# Tuning a nanobody against a GIY-YIG domain protein

A phenylalanine on one helix of the target, a GIY-YIG domain-containing protein, offered its ring to the binding loops of a nanobody. The rest of the site combined a leucine-rich patch, an accessible strand and several charged side chains.

Target sequence: MQKEYSVYMMTNERNTVIYTGVTNDLERRVYEHKQKITKGFTRRYNICKLIYTEYFSDINEAIAREKQIKAGSRKNKEQLIRDFNPKWKDLSDAL

Starting nanobody: EVQLVESGGGLVQPGGSLTLSCAASGFTSKMIYAAWYRQAPGKKRELVAGILGSSDTDYMDSVKGRFTISRDNAKNSVYLQMNSLRAEDTAVYYCATQRRGASLDDEGSYDLWGQGTLVTVSS

Predicted structure:
Amino acid sequence: MQKEYSVYMMTNERNTVIYTGVTNDLERRVYEHKQKITKGFTRRYNICKLIYTEYFSDINEAIAREKQIKAGSRKNKEQLIRDFNPKWKDLSDAL
Amino acid sequence: EVQLVESGGGLVQPGGSLTLSCAASGFTSKMIYAAWYRQAPGKKRELVAGILGSSDTDYMDSVKGRFTISRDNAKNSVYLQMNSLRAEDTAVYYCATQRRGASLDDEGSYDLWGQGTLVTVSS
Repeated sequence: MQKEYSVYMMTNERNTVIYTGVTNDLERRVYEHKQKITKGFTRRYNICKLIYTEYFSDINEAIAREKQIKAGSRKNKEQLIRDFNPKWKDLSDAL
Repeated sequence: EVQLVESGGGLVQPGGSLTLSCAASGFTSKMIYAAWYRQAPGKKRELVAGILGSSDTDYMDSVKGRFTISRDNAKNSVYLQMNSLRAEDTAVYYCATQRRGASLDDEGSYDLWGQGTLVTVSS
């Protein structure tokens, strides 16, 4: 099996806060984010929807991409999302 | 080896039906972004159908109402149900997924492709 890394974005119900991360296990990481909301750890932000993903086989490329996205403006993040997931649907139901 | 494996192509009469299947091999990440393309002899490859997530689908105009794209996440597989087939649907059909996301309908953004399965619609 090839090693797999994901750069992803998640948001709250109202699409007002965007969280960017990188992981080697996207399904587990998304579950952990949702569980923290269920348990109240990050209720202020209420991050609950997976809205963007990019897969990599190289950890260094994934980390560099995550940093690039994190450093970008909200407008830049929104453009990536609009091009790919214009309805801002929670993509976690496909995991 | 990381690849997509298509199956289900064959020879069918006009008006007939086929189901194409596309299975992920050598990787476990889900095909969140998947599409079927086709290429007829002497023509450019064209998008037939795409799926984002579980149910966000898009189709080329000439197949709307006849073709249905779907996925089975447990099998990490994507399907194309083709009904009311016409001679013009004759082509090699390719499954593709985006592993480096961009636009669903941008062929250049799909970075993993299957080898293709031939569909022939002939009387």

Residues are numbered sequentially along each chain, without an antibody numbering scheme, which makes that phenylalanine F84. Every structure and binding effect described here was computed rather than measured. Each variant was built on, and compared with, the best design so far, called the reference.

## A102G

A102, in the nanobody's CDR3, only grazed target D83 and F84. The prediction flagged A102G as a possible affinity gain, and it became the reference.

Glycine itself made little contact, but binder R100 gained a hydrogen bond to the target's Y55 backbone, while binder I32 and D56 settled against target A94 and K89, respectively. Glycine's backbone freedom may have let the binder seat better.

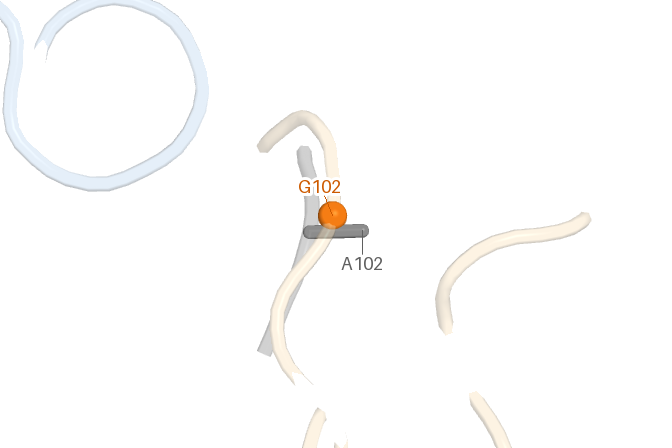
A102G, with the old side chain in gray and the new residue in orange; target residues, blue in close-ups, are too distant to appear here. Only one of the repeated predictions is pictured each time, with dashes for its possible hydrogen bonds; some don't hold up in repeat predictions, and the text doesn't count them.

## S29Y

S29 in CDR1 hydrogen-bonded to target E4 through its backbone and rested against target Y55. In a word, predicted binding with S29Y was better, and the mutation was kept.

Tyrosine preserved those interactions and added packing against E4. Its broad ring probably covered surface that serine could not reach.

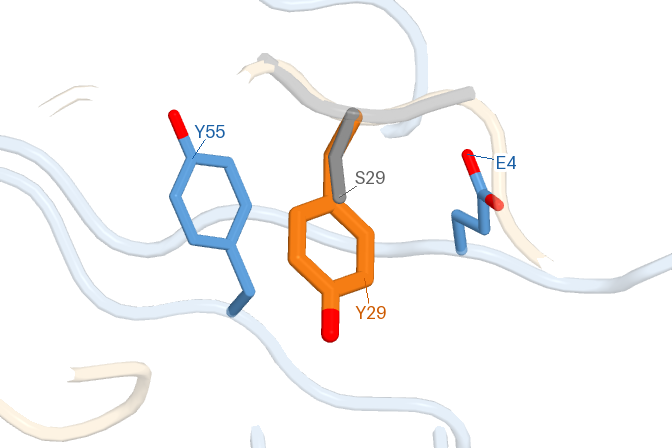
S29Y beside target E4 and Y55.

## G53V

G53 in CDR2 lay just within reach of target L91 and A94. G53V left the binder's modelled hold far looser than the reference's.

The variant could not be placed reliably on the target. A branched side chain may have crowded this spot or distorted the loop, and glycine stayed.

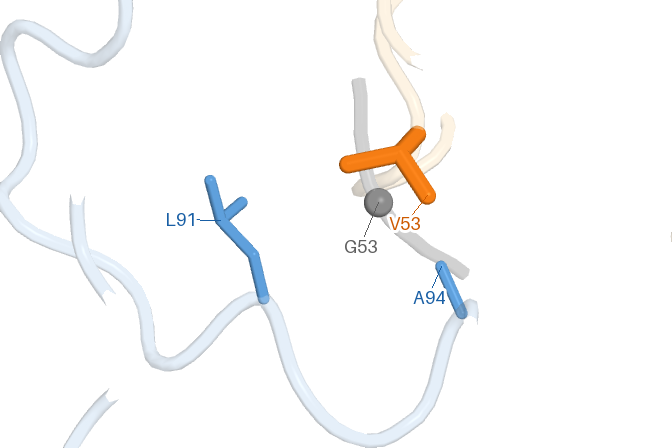
G53V near target L91 and A94.

## Y29L

Binder Y29 lay against target E4 and Y55, with its backbone bonded to E4. For Y29L, the computed binding verdict was strongly unfavorable, so tyrosine remained.

No trustworthy arrangement of the complex emerged. Since even serine had supported one, leucine's forked shape may have fitted poorly here, despite being hydrophobic.

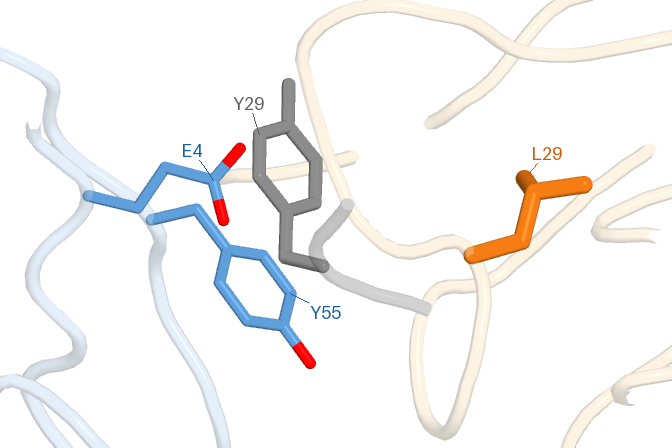
Y29L overlaid on the reference's pose, with target E4 and Y55.

## Y29F

Y29F removed only the hydroxyl from the binder ring that touched target E4 and Y55. Its predicted affinity trailed that of the reference, and it was dropped.

Phenylalanine kept the backbone bond and the Y55 contact but stopped packing against E4. Farther away, binder I32 lost target A94, and binder Y33 and L52 lost target F84, which met binder L104 instead. The cost may have come from this wider shift as much as from the hydroxyl itself.

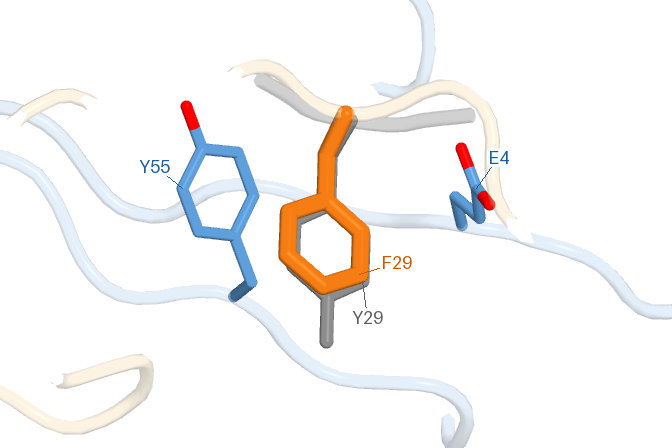
Y29F with target E4 and Y55.

## S103Y

S103 in CDR3 sat against D83 on a target helix. In the S103Y variant, predicted recognition of the target was much poorer, and serine was retained.

Tyrosine still touched D83 and even hydrogen-bonded to it, so the contacts did not explain the loss. An added hydrogen bond was no guarantee of a better design.

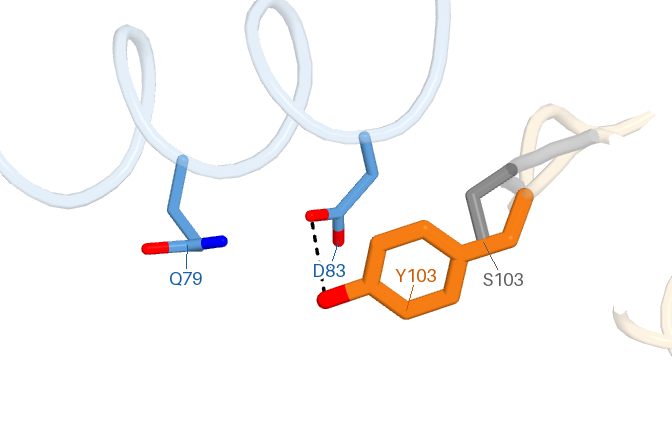
S103Y next to target Q79 and D83.

## Y33V

Y33 in CDR1 leaned on target F84. Y33V was flagged as a possible gain in computed affinity and joined A102G and S29Y in the reference.

Valine maintained the F84 contact, and binder S103 gained a hydrogen bond to the backbone of target D83. A compact hydrophobic side chain may have covered the ring while leaving CDR3 more room to settle.

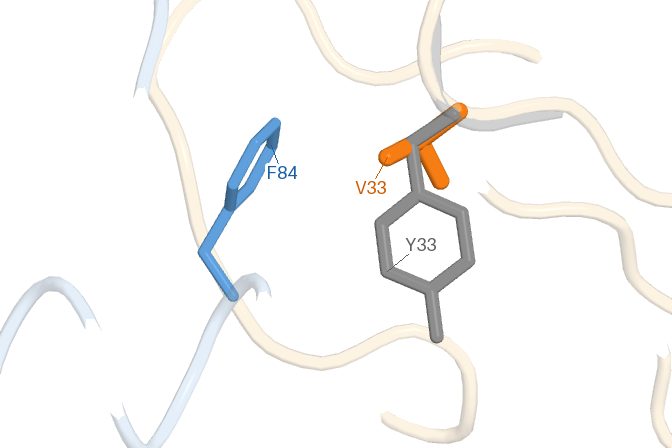
Y33V alongside target F84.

## G102Y

Binder G102 only brushed target D83 and F84. The short summary of G102Y was much worse predicted binding, so the reference stood.

Tyrosine's backbone hydrogen-bonded to that of F84, and binder R100 picked up contact with target E54. However, binder R100 and S103 lost their bonds to the target backbone at Y55 and D83. Accommodating the ring probably pulled the loop out of position.

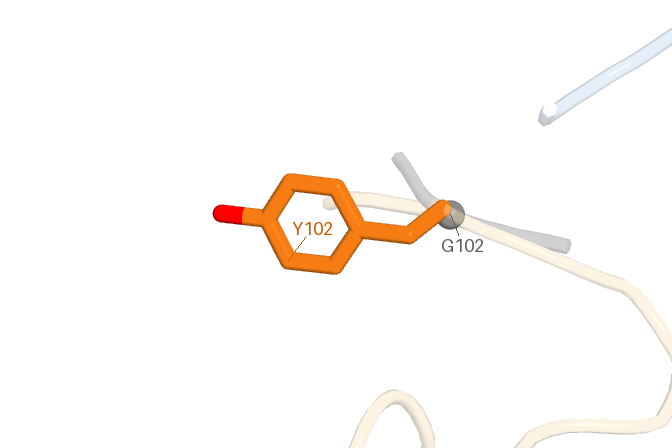
G102Y, with no target residue near enough to draw.

## V33M

Binder V33 was in contact with target F84. V33M left the predicted hold on the target about as it was, and valine stayed.

Methionine also reached F84, although binder Y29 no longer packed against target E4. The position seemed to accept either a branched or a flexible nonpolar side chain more readily than the original tyrosine.

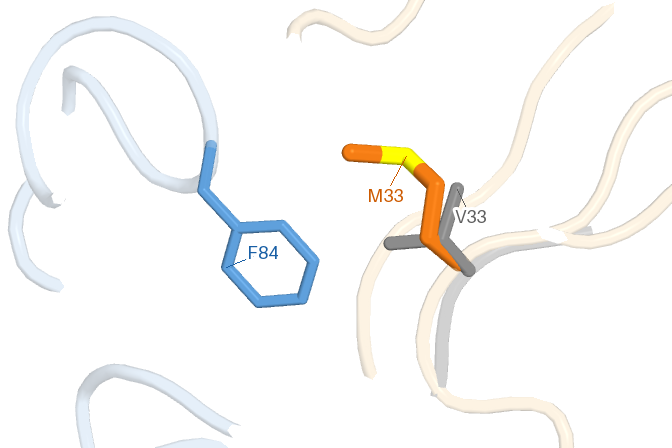
V33M beside target F84.

## G102R

G102R put a long, charged side chain where the binder's glycine had skimmed target D83 and F84. The modelled verdict on binding was unfavorable, and the mutation was not kept.

Arginine made a backbone-to-backbone bond with F84, binder G101 bonded to target Y52, and binder I32 reached target L95. Yet binder S103 lost its bond to the D83 backbone, suggesting that the new contacts came with a less suitable loop shape.

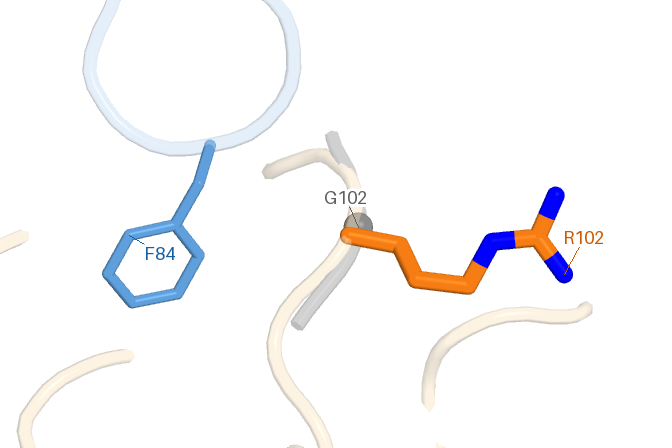
G102R near target F84.

## G102L

Leucine next replaced binder G102, at the fringe of target D83 and F84. The affinity predicted for G102L fell far short of the reference's, and glycine remained.

Leucine hardly engaged either residue. Binder I32, R100 and G101 gained contacts with target L95, E54 and Y52, respectively, but the bond from binder S103 to D83 disappeared again. The side chain apparently disturbed the loop without finding a pocket.

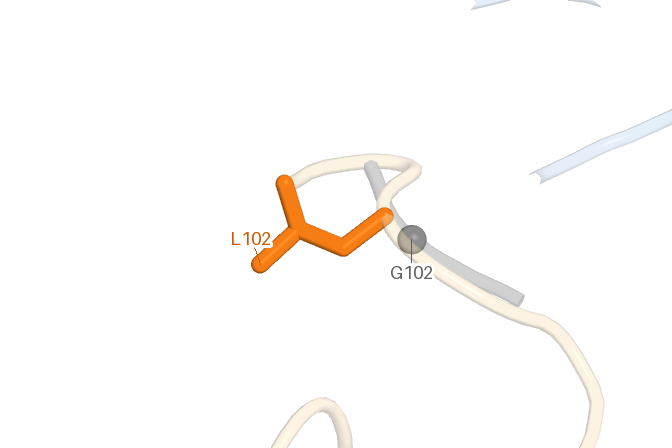
G102L, with no target residue within drawing distance.

## G102A

G102A restored the starting residue in place of the glycine that lightly touched target D83 and F84. Recognition of the target was predicted to be poorer, and the reference was unchanged.

Alanine made similarly faint contact. Binder R100 met target E54, binder G101 paired backbones with target T53, and binder S103 now bonded to D83 through its own backbone. Every replacement for G102 had altered that S103 bond. Because arginine cost less than leucine, glycine's flexibility seemed a better explanation than size alone.

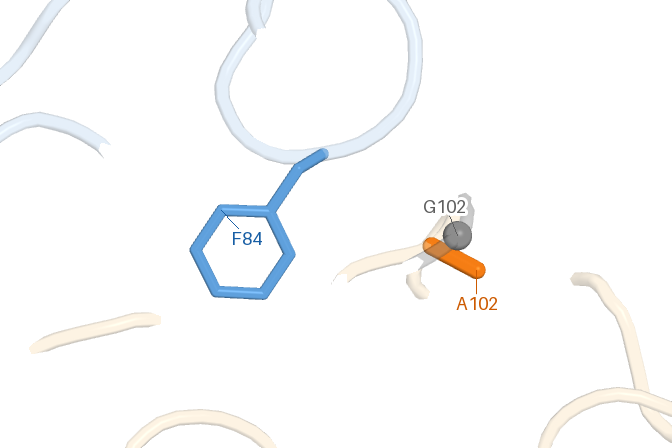
G102A with target F84.

## I32H

I32 in CDR1 nestled among target F84, L91 and A94. The prediction flagged I32H for a possible large loss of affinity, and it was set aside.

Histidine touched and hydrogen-bonded to target T53 and kept A94, but gave up F84 and L91. Binder Y29 and framework R71 also lost their packing against target E4 and A94. A polar ring was probably a poor substitute for isoleucine in this oily patch.

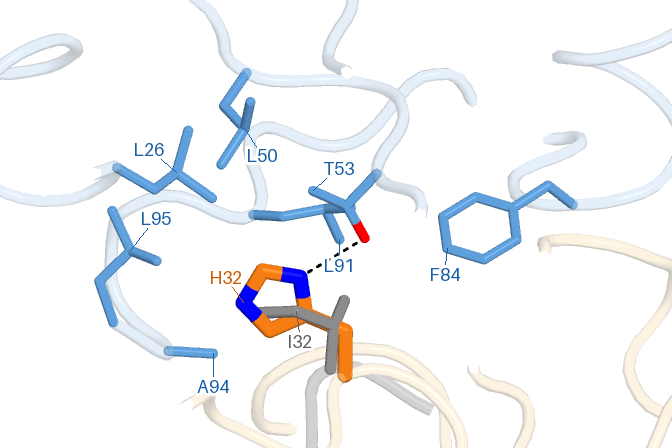
I32H among target residues including T53, F84, L91, A94 and L95.

## R100Y

R100 in CDR3 formed a salt bridge with target E61, lay against target F56 and hydrogen-bonded to the target's Y55 backbone. Put briefly, modelled binding with R100Y was far worse, so arginine stayed.

Tyrosine made only glancing contact with target Y52, E54, Y55 and F56. A stiff, neutral ring apparently could not replace arginine's reach and charge.

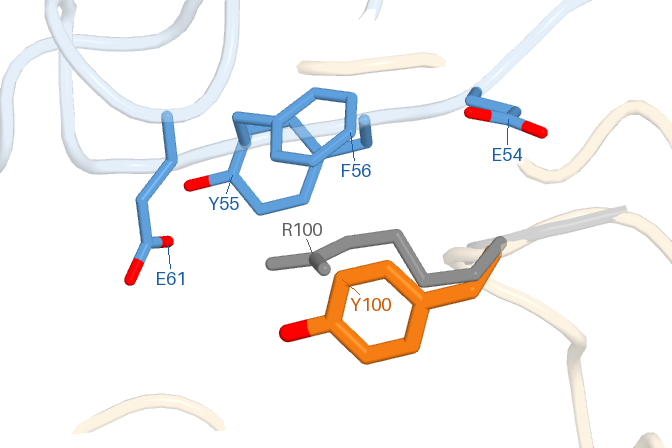
R100Y with target E54, Y55, F56 and E61.

## R100I

R100I placed a short hydrophobic side chain where the binder's arginine had engaged target Y55, F56 and E61. It left the expected grip much looser and was not carried forward.

Isoleucine packed against target E54 and F56, but the salt bridge and hydrogen bond were gone. Packing alone seemed insufficient here.

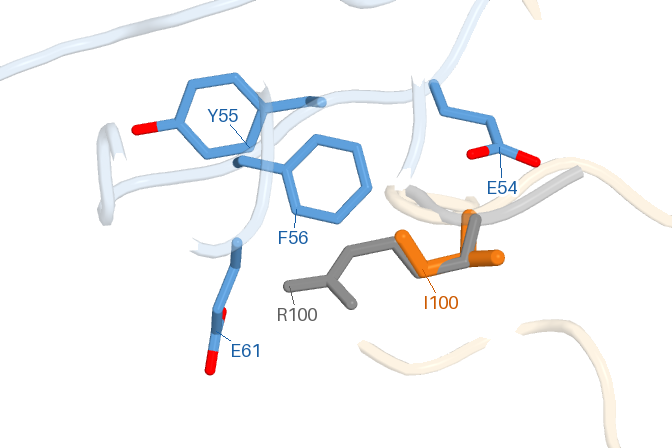
R100I beside target E54, Y55, F56 and E61.

## R100E

R100E reversed the charge of the binder residue that paired with target E61 and contacted Y55 and F56. The predicted binding verdict was heavily unfavorable, and the reference kept arginine.

The variant had no dependable bound structure. Repulsion from target E61 and E54 was a plausible cause, on top of the missing positive charge common to all the replacements here.

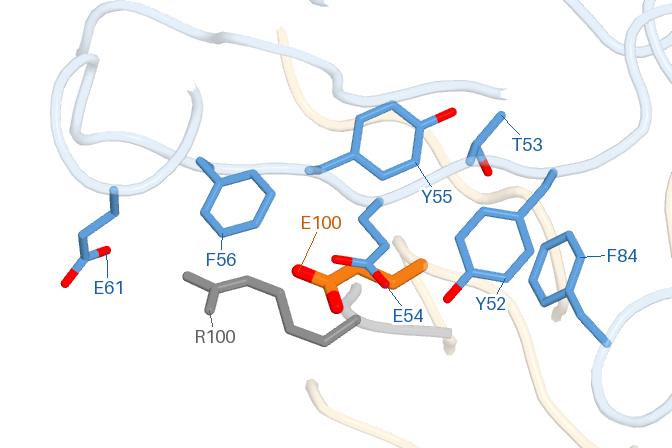
R100E overlaid on the reference's pose, with target residues including E54, Y55, F56 and E61.

## Y29F alongside V33

Binder Y29, still resting on target E4 and Y55, was again changed to phenylalanine, now with valine at binder position 33. The computed affinity roughly equalled that of the reference, which retained tyrosine.

As before, phenylalanine kept the backbone bond and Y55 contact while losing the packing against E4. This time no contacts were lost elsewhere, suggesting that the hydroxyl's value depended on the surrounding design.

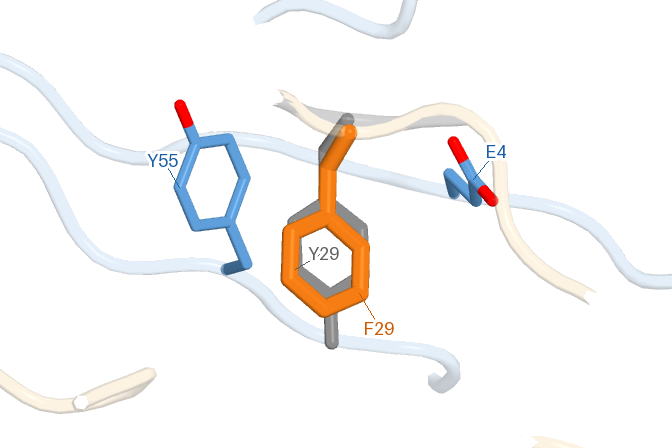
Y29F near target E4 and Y55.

## What this target wants from a binder

The best design carried S29Y, Y33V and A102G. It was predicted to bind far better than the start, with a confidently modelled interface.

Final nanobody: EVQLVESGGGLVQPGGSLTLSCAASGFTYKMIVAAWYRQAPGKKRELVAGILGSSDTDYMDSVKGRFTISRDNAKNSVYLQMNSLRAEDTAVYYCATQRRGGSLDDEGSYDLWGQGTLVTVSS

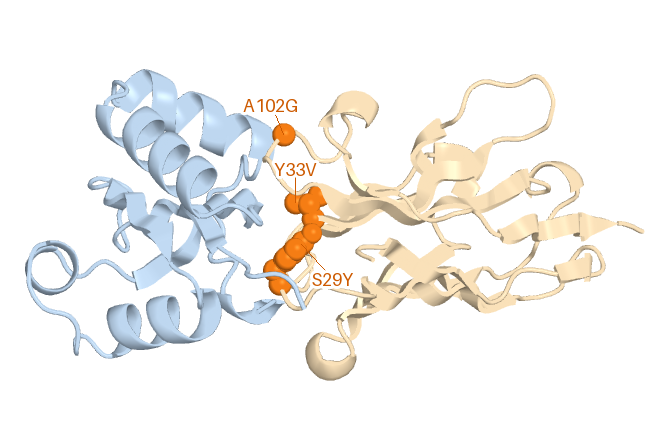
The whole final complex, with the target in pale blue, the binder in pale orange and side chains that differ from the start as orange spheres.

Along the target's strand, the predictions favored an aromatic ring at binder position 29 against Y55, with tyrosine the safer choice, and arginine at 100 to span Y55, F56 and the helical E61. Around target F84, they favored isoleucine at binder position 32 and valine or methionine at 33. Binder L52 on the hydrophobic patch, D56 paired with target K87, and R99 bonded to the strand's backbone also carried the interface, though none was varied.

Where the loops passed close to the target, the predictions preferred small residues: glycine at binder positions 53 and 102, and serine at 103. They argued against adding bulk at those positions, placing leucine at 29 or histidine at 32, and giving up the positive charge at 100.